User: Which surface does this minibinder cover on its target, the ascorbate-specific PTS system EIIA component from Anaerostipes?

Target: MICAEILEEVSEYTQAIRKSCEILERYGMVTGEYYRGIIDNIGEYGGYFYLGEGVCMPHAKPETGVLSTGLCIIKLNTPVDFEGKKVRIFFTLAARDEAAHFVLMKQIAEICSKKQSLKKMLECRSSEEMLMMMEEEQ

Starting binder: QIKILLRQLRRALSKMRKKPEGADPSDLWMLRNMFFIFAIEAWREIEEEAEEEGEDDTEDARELIEEIEEILDEFWEAYLELLEELRAR

The predicted pose of the binder on its target:
Amino acid sequence: MICAEILEEVSEYTQAIRKSCEILERYGMVTGEYYRGIIDNIGEYGGYFYLGEGVCMPHAKPETGVLSTGLCIIKLNTPVDFEGKKVRIFFTLAARDEAAHFVLMKQIAEICSKKQSLKKMLECRSSEEMLMMMEEEQ
Amino acid sequence: QIKILLRQLRRALSKMRKKPEGADPSDLWMLRNMFFIFAIEAWREIEEEAEEEGEDDTEDARELIEEIEEILDEFWEAYLELLEELRAR
């Protein structure tokens, strides 16, 4: 399942991650533990989820509260700082198994690696437009 | 640049295949993420080089993309094998 939301801005990058985890939890994809699992990973590994070009993919291990596979896209109209990098798109990934994880990672990579695709995602004015891009990706 | 990134990806795959017993599940998880990030950077660099030349030299770009995809598939298979070995313990 894929969900998306556009926010005007956040004060800290963790607020975007928290919002995405709350949405995933509302849809029954994760427990309340998942957010802390992501934050713990950042503390241990640093910016492991930064994909470049203002995009990141927060995620944690399935055993840290993943109930079923889901992806939440948070796009910010105003970038937020993460360790000196400006981030606008958060692909918060929760995968139940490695096959589902790989499929979603490939979809994200195809959007992030092509300037025209990334520009189109940044120009979306609604969550529905972003979700349509994810469906058109294949 | 692209050759350097491809070499880094191949080195990561080789390391994972060499040390299955010494692998910590946390290390495998992080190594997979590093591999994925390097693949995106390689893919992005290929797209940028094609744009900078202003010409459609798509055959060379396609060959590099195919090579990256092959390495990703090899890494995925090696990762799954290693993960199953650790779970069997």
């Amino acid at each position: 399942m894929i969900c998306a939301e556009i926010l005007e801005e956040v004060s800290e990058y963790t607020q975007a991650i928290r919002k995405s985890c709350e949405i995933l939890e509302r849809y029954g994809m994760v427990t309340g533990e998942y957010y802390r699992g992501i934050i713990d990973n950042i503390g241990e590994y640093g910016g492991y989820f930064y994909l470049g070009e203002g995009v990141c993919m927060p995620h944690a291990k399935p055993e840290t509260g993943v109930l079923s596979t889901g992806l939440c896209i948070i796009k910010l109209n105003t970038p937020v700082d993460f360790e000196g990098k400006k981030v606008r798109i958060f692909f918060t990934l929760a995968a139940r198994d490695e096959a589902a994880h790989f499929v979603l990672m490939k979809q994200i990579a195809e959007i992030c690696s092509k300037k025209q695709s990334l520009k189109k995602m940044l120009e979306c004015r609604s969550s529905e437009e972003m979700l349509m891009m994810m469906e058109e990706e294949q | 640049q692209i050759k350097i990134l491809l070499r880094q990806l191949r080195r990561a795959l080789s390391k994972m295949r060499k040390k299955p017993e010494g692998a910590d599940p946390s290390d495998l998880w992080m190594l997979r993420n590093m591999f994925f990030i390097f693949a995106i950077e390689a893919w992005r660099e290929i797209e940028e080089e094609a744009e900078e030349e202003g010409e459609d030299d798509t055959e060379d770009a396609r060959e590099l993309i195919e090579e990256i995809e092959e390495i990703l598939d090899e890494f995925w298979e090696a990762y799954l094998e290693l993960l199953e070995e650790l779970r069997a313990r």

Reply: It covers a patch of helices and neighboring loops, where hydrophobic side chains lie among charged ones. All structures and outcomes here come from computation, not experiment. Replacements are always in the binder, and each mutant is compared with the parent sequence, the best design so far.

User: On the binder's second helix, Trp29 lies against target Tyr45, Tyr48 and their neighbors, Asn33 hydrogen-bonds to target His59, Arg44 bonds to the target backbone, and Glu48 is near target Glu53 and Lys115. Does putting tyrosine, valine, methionine and aspartate in their respective places reduce binding?

Reply: Yes, predicted binding falls, so the parent sequence stays. No reliable bound structure emerges to show which replacement is responsible.

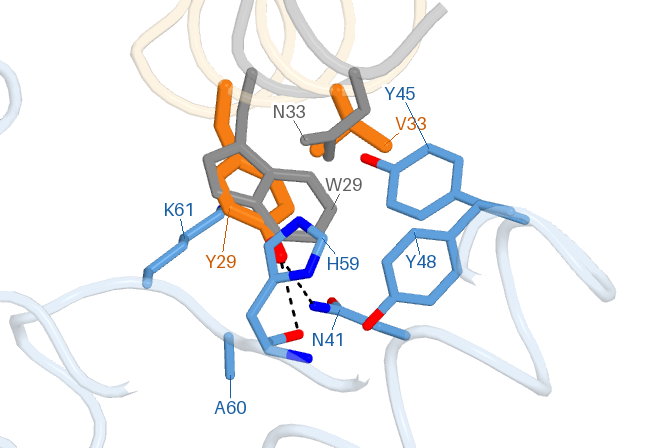
Tyrosine in place of Trp29 and valine in place of Asn33 near target Tyr48 and His59, with old side chains gray, new ones orange and target residues blue. Each close-up shows one of several predicted models, with close polar atoms joined by dashes; a bond that most other predictions lack is treated as absent in the text.

User: Ile37 only grazes target Tyr48, Tyr50 and Leu51. Is lysine in place of Ile37 expected to increase affinity?

Reply: Yes, an increase is expected, and Lys37 is kept. It hydrogen-bonds to the backbone of target Tyr50, so its long, amine-tipped side chain probably anchors a loop that isoleucine hardly engages.

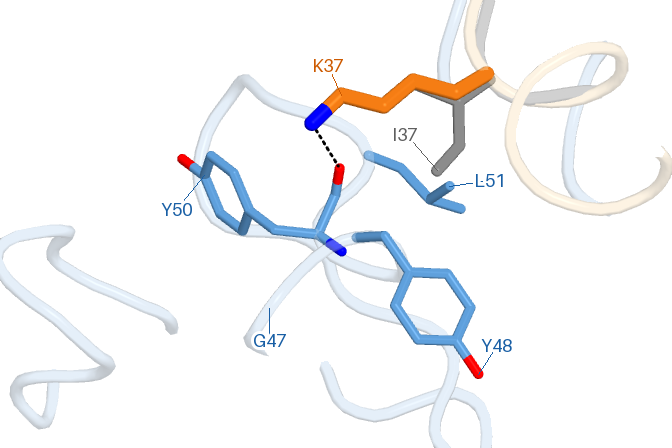
Lysine in place of Ile37, beside target Tyr48, Tyr50 and Leu51.

User: Phe36 nestles among target Leu51, Met57, Met105 and Ala109, Arg44 bonds to the target backbone, Glu47 meets target Lys114, and Glu51 skims target Lys115. How should a mutant with leucine, glutamate, histidine and aspartate in their respective places rank?

Reply: Far below the parent sequence in predicted binding. Its placement is uncertain, though losing both the aromatic ring and arginine's hydrogen bonds could be costly.

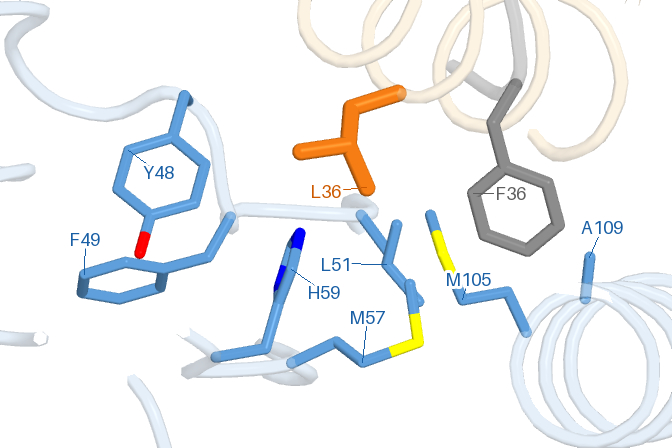
Leucine in place of Phe36, among target Leu51, Met57, Met105 and Ala109.

User: Glu48 brushes target Lys115, while Leu80, on the third helix, rests on target Glu98. Is proline in place of Glu48, with phenylalanine in place of Leu80, likely to strengthen binding?

Reply: No, it is predicted to weaken it. There is no dependable model of the contacts, but proline may disturb the second helix.

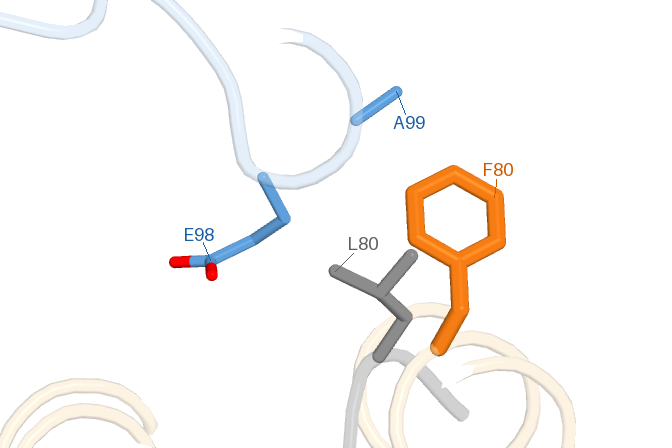
Phenylalanine in place of Leu80, near target Glu98 and Ala99.

User: On the third helix, Trp76 bonds to the backbone of target Glu98 and touches target Phe102 and Met105, while Leu83 hardly reaches that glutamate. Does alanine in place of Trp76, with methionine in place of Leu83, reduce binding?

Reply: No, it increases predicted binding, and both are kept. Ala76 touches target Phe102, Met83 has no lasting contact, and binder Arg32 now meets target His101. Less bulk may let the helices settle better, though neither replacement is tested alone.

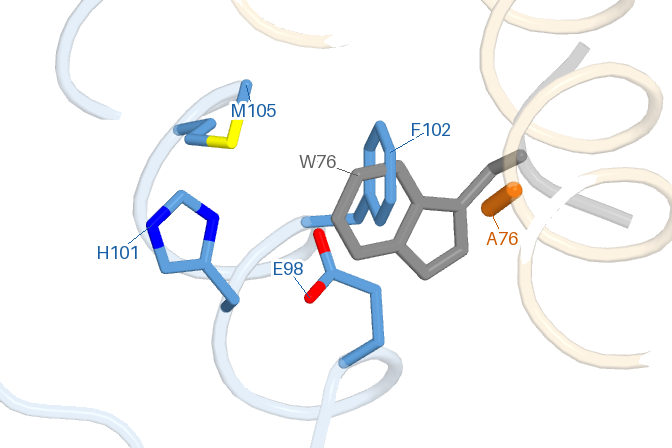
Alanine in place of Trp76, near target Glu98, Phe102 and Met105.

User: Arg87, near the binder's end, has no regular target partner. Is lysine in place of Arg87 expected to increase affinity?

Reply: No; no change is expected, and Arg87 stays. Lysine keeps the charge and likewise finds no partner.

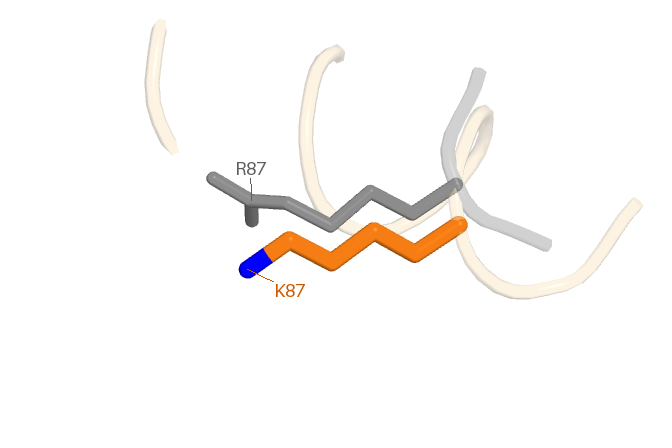
Lysine in place of Arg87, with no target residue close enough to draw.

User: Arg32 forms a salt bridge with target Glu98, Phe36 occupies its hydrophobic patch, Glu47 meets target Lys114, and Arg62 has no stable contact. With histidine in place of both Arg32 and Phe36, proline in place of Glu47 and glutamate in place of Arg62, how should the mutant rank?

Reply: Far below the parent sequence, by prediction, and without a trustworthy bound structure. A lost salt bridge, a more polar ring and a distorted helix are all possible causes.

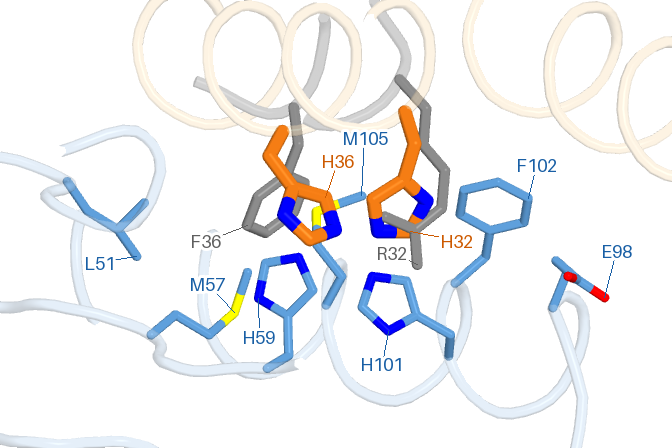
Histidine in place of both Phe36 and Arg32, near target Leu51, Glu98 and Met105.

User: Phe36 spans target Leu51, Met57, Met105 and Ala109. Is isoleucine in place of Phe36 likely to strengthen binding?

Reply: No, weaker binding is predicted. Of those partners, Ile36 keeps only Met105, suggesting that a short, branched side chain cannot reach across the patch.

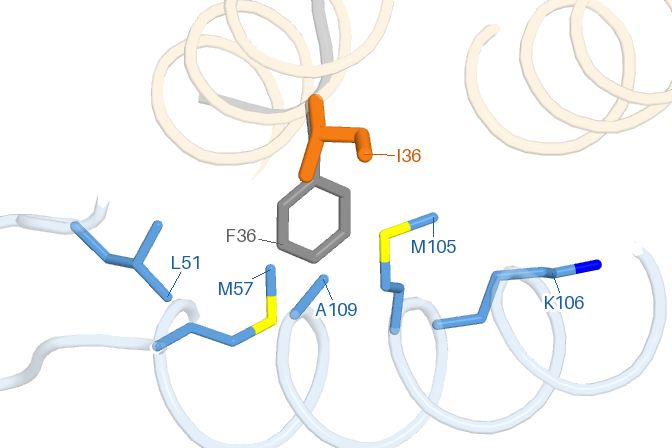
Isoleucine in place of Phe36, among target Leu51, Met57, Met105 and Ala109.

User: Trp29 lies against target Asn41, Tyr45, Tyr48, His59, Ala60 and Lys61. Does glutamate in place of Trp29 reduce binding?

Reply: Yes, it reduces computed binding. Glu29 gives up that packing and brings a negative charge near target Glu98, which apparently outweighs contacts gained elsewhere.

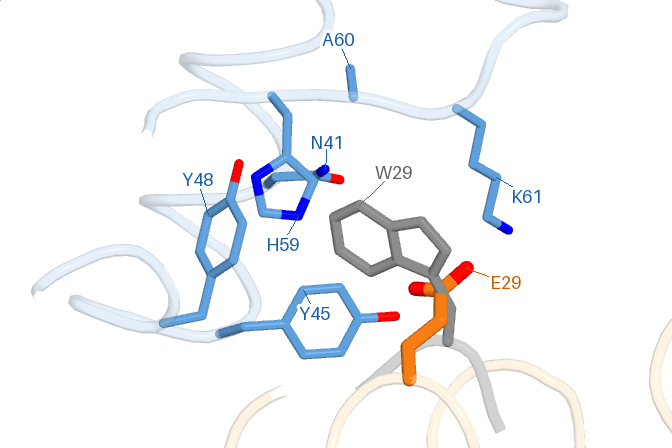
Glutamate in place of Trp29, near target Tyr45, Tyr48 and His59.

User: Ser26 hydrogen-bonds to target Lys61, and Phe36 and Ile40 both touch target Leu51 and Ala109. Are arginine in place of Ser26, tryptophan in place of Phe36 and valine in place of Ile40 expected to increase affinity?

Reply: No; a decrease is expected. Arg26 pairs with target Glu44 and Val40 keeps the old contacts, but Trp36 shifts toward target Phe102 and Lys106, and binder Lys37 loses its backbone bond. The larger ring may fit poorly, though its effect is not isolated.

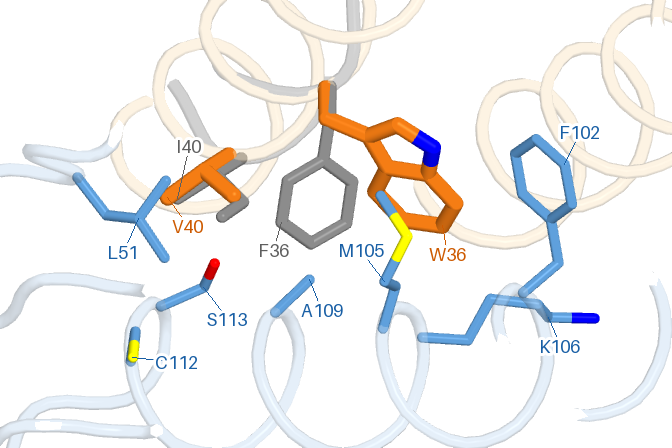
Tryptophan in place of Phe36 and valine in place of Ile40, near target Leu51, Phe102 and Ala109.

User: Ser26 bonds to target Lys61, Asn33 contacts target Tyr48 and His59, and Ile40 touches target Leu51 and Ala109. How should alanine in place of Ser26, with leucine in place of both Asn33 and Ile40, rank?

Reply: Above the parent sequence in predicted binding, so all three carry forward. Ala26 makes only glancing contact, Leu33 rests on asparagine's former partners, and Leu40 extends to target Cys112 and Ser113. Broader hydrophobic packing may more than repay the lost hydrogen bonds, but the credit belongs to the set.

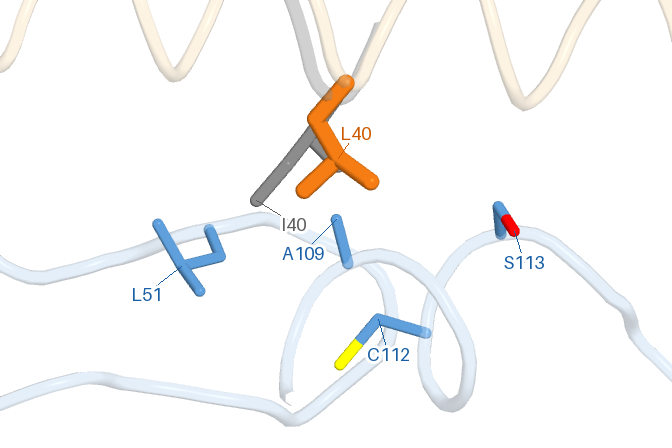
Leucine in place of Ile40, near target Leu51, Ala109, Cys112 and Ser113.

User: Arg32 pairs with target Glu98, bonds to target His59 and leans on target Phe102. Is leucine in place of Arg32 likely to strengthen binding?

Reply: No, it is predicted to weaken it greatly. Leu32 retains only the phenylalanine contact, so charge and hydrogen bonding appear to matter here.

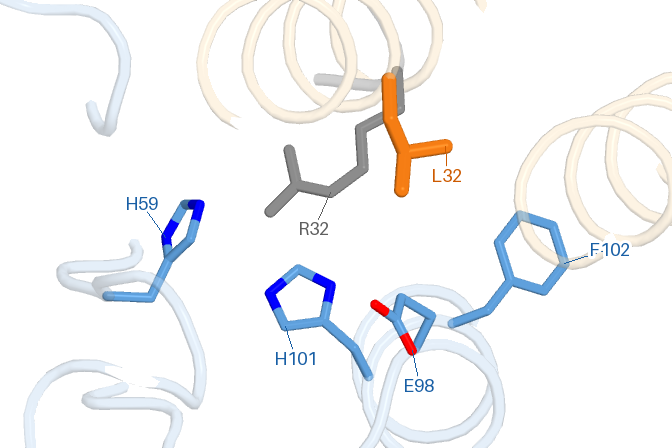
Leucine in place of Arg32, near target His59, Glu98 and Phe102.

User: With Leu33 and Leu40 flanking it, binder Phe36 still covers the same hydrophobic patch. Does isoleucine in place of Phe36 reduce binding in this setting?

Reply: Yes, predicted binding drops sharply. The mutant cannot be placed reliably, though insufficient reach is again plausible.

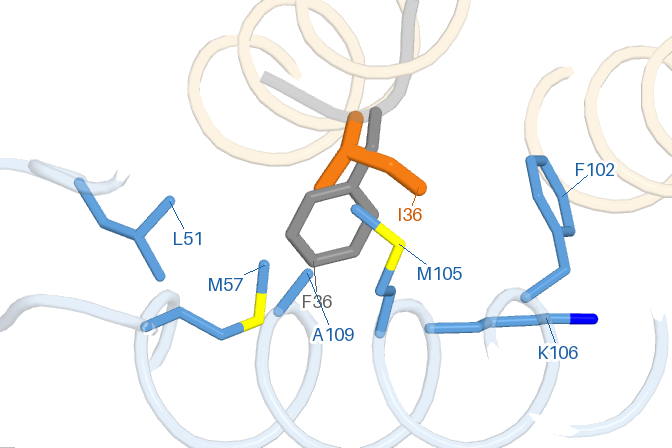
Isoleucine in place of Phe36, near target Leu51, Met57 and Met105.

User: Ala26 grazes target Tyr45 and Lys61, Glu51 skims target Lys115, and Tyr79 rests on target Glu98. Are glycine, arginine and leucine in their respective places expected to increase affinity?

Reply: No; a large decrease is expected. Leu79 keeps its partner, but Arg51 puts a positive charge beside target Lys115. Repulsion there and a helix loosened by glycine may both contribute.

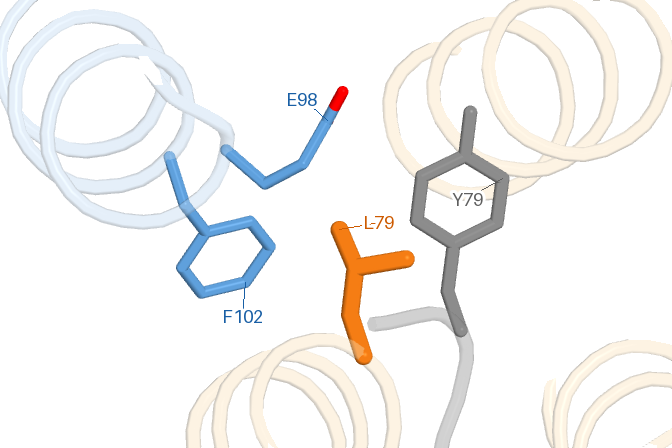
Leucine in place of Tyr79, near target Glu98 and Phe102.

User: Arg44 hydrogen-bonds to the backbone of target Leu51, Gly52 and Cys112. How should tryptophan in place of Arg44 rank?

Reply: Below the parent sequence in modelled binding. Trp44 lies along the target loop but keeps only the bond to target Cys112. Arginine's several hydrogen-bond donors probably bridge loop and helix better.

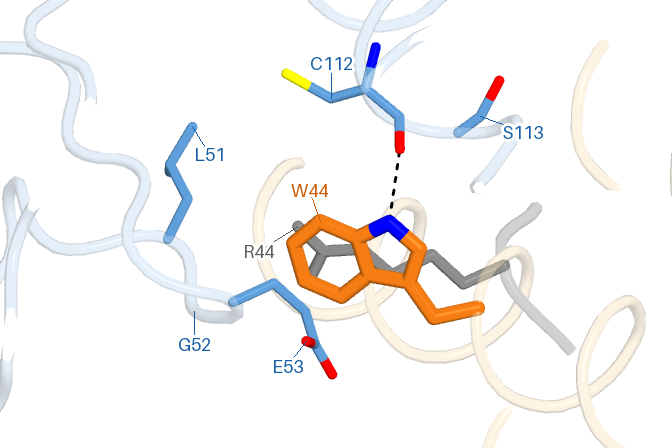
Tryptophan in place of Arg44, near target Leu51, Gly52 and Cys112.

User: Phe36 sits in its hydrophobic patch, while Glu41 has no persistent target contact. Is isoleucine in place of Phe36, with asparagine in place of Glu41, likely to strengthen binding?

Reply: No, much weaker binding is predicted. Ile36 reaches only target Met105, Asn41 finds no partner, and binder Arg32 and Lys37 lose hydrogen bonds. The earlier mutants point to isoleucine as the likely cause.

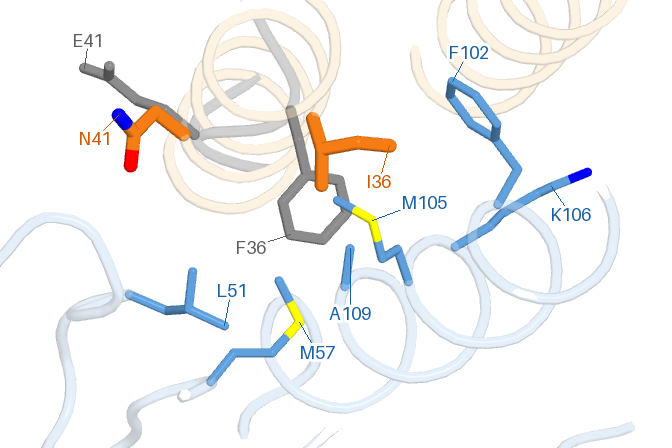
Isoleucine in place of Phe36 and asparagine in place of Glu41, with target Leu51, Met57 and Met105.

User: Glu48 now forms a salt bridge with target Lys115. Does aspartate in place of Glu48 reduce binding?

Reply: No, predicted binding holds, and the parent sequence stays. The shorter Asp48 scarcely reaches the lysine, suggesting that this bridge adds little.

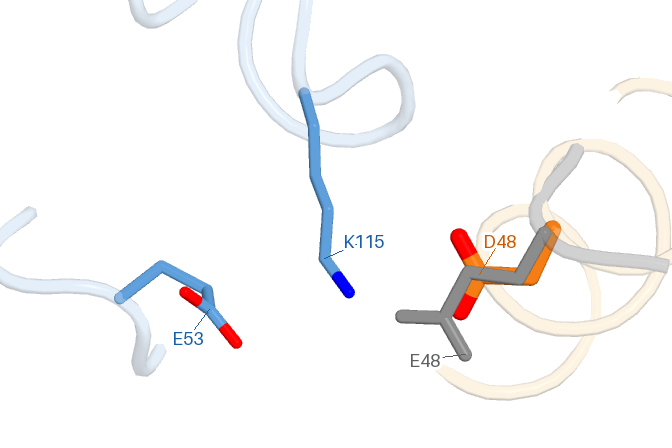
Aspartate in place of Glu48, near target Glu53 and Lys115.

User: Asp27 has no regular partner, Trp29 packs broadly around target Tyr48 and His59, Trp43 covers target Ala109, Glu110 and Ser113, and Glu47 meets target Ser113 and Lys114. Are glutamate in place of both Asp27 and Trp29, leucine in place of Trp43 and aspartate in place of Glu47 expected to increase affinity?

Reply: Yes, an increase is expected, and all four are kept. Glu27 remains unpartnered and Leu43 touches target Ser113. Asp47 and binder Lys37 gain bonds to the backbone of target Lys115 and Tyr48, respectively, which may help. Yet Glu29, unfavorable alone earlier, still sits near the like charge of target Glu98, so the contacts do not fully explain the gain.

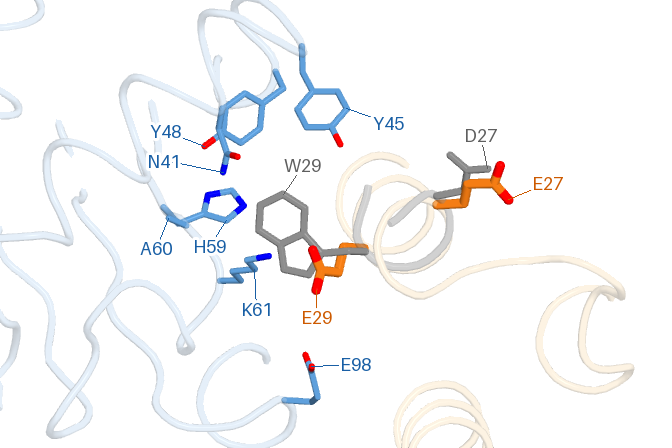
Glutamate in place of both Trp29 and Asp27, with target Tyr48, His59 and Glu98.

User: Phe36 covers its usual patch, Glu51 brushes target Lys115 and Gln116, Thr58 has no lasting contact, and Ala76 touches target Phe102. How should a mutant with isoleucine, alanine, proline and lysine in their respective places rank?

Reply: Far below the parent sequence in predicted binding. Ile36 again holds only target Met105, Lys76 still meets target Phe102, and Ala51 and Pro58 have no partners. The missing ring probably matters, though the other replacements may add to the loss.

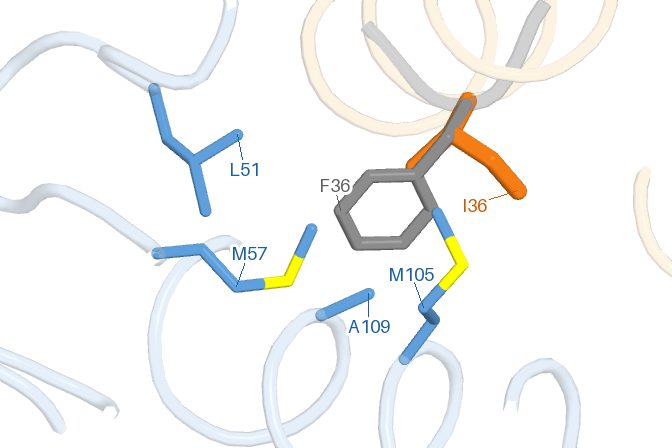
Isoleucine in place of Phe36, beside target Leu51, Met57, Met105 and Ala109.

User: Which design is best overall?

Reply: The one that adds Glu27, Glu29, Leu43 and Asp47 to the earlier Lys37, Ala76, Met83, Ala26, Leu33 and Leu40. It is predicted to bind far better than the start, with a confidently modelled interface.

Final binder: QIKILLRQLRRALSKMRKKPEGADPAELEMLRLMFFKFALEALREIDEEAEEEGEDDTEDARELIEEIEEILDEFAEAYLELMEELRAR

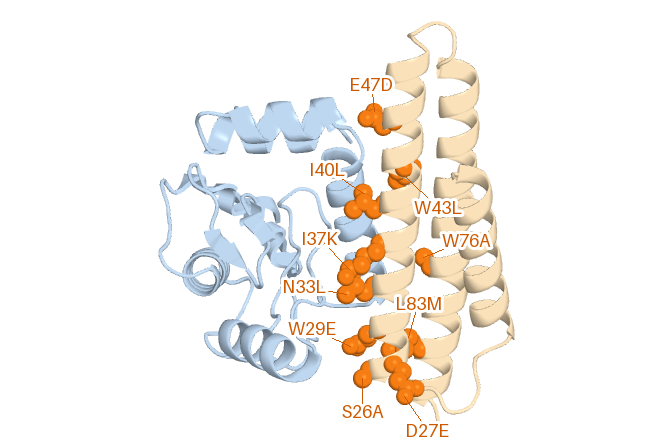
The final complex, with the target pale blue, the binder pale orange and side chains that differ from the start as orange spheres.

User: What does this target want from a binder?

Reply: The predictions favor a second helix with a hydrophobic center and polar anchors. At the center, phenylalanine at binder position 36 spans target Leu51, Met57, Met105 and Ala109, flanked by leucines at 33 and 40, which are favored as part of a set. Binder Arg32 pairs with target Glu98, while binder Lys37 and Arg44 supply long hydrogen-bond donors to the target backbone. The third helix covers target Glu98 and Phe102 and needs no bulky residue at position 76.

The predictions disfavor isoleucine at binder position 36, and every mutant lacking that phenylalanine ranks lower. They also argue against leucine at 32, tryptophan at 44, glutamate at 29 on its own and, less certainly, prolines within the helices.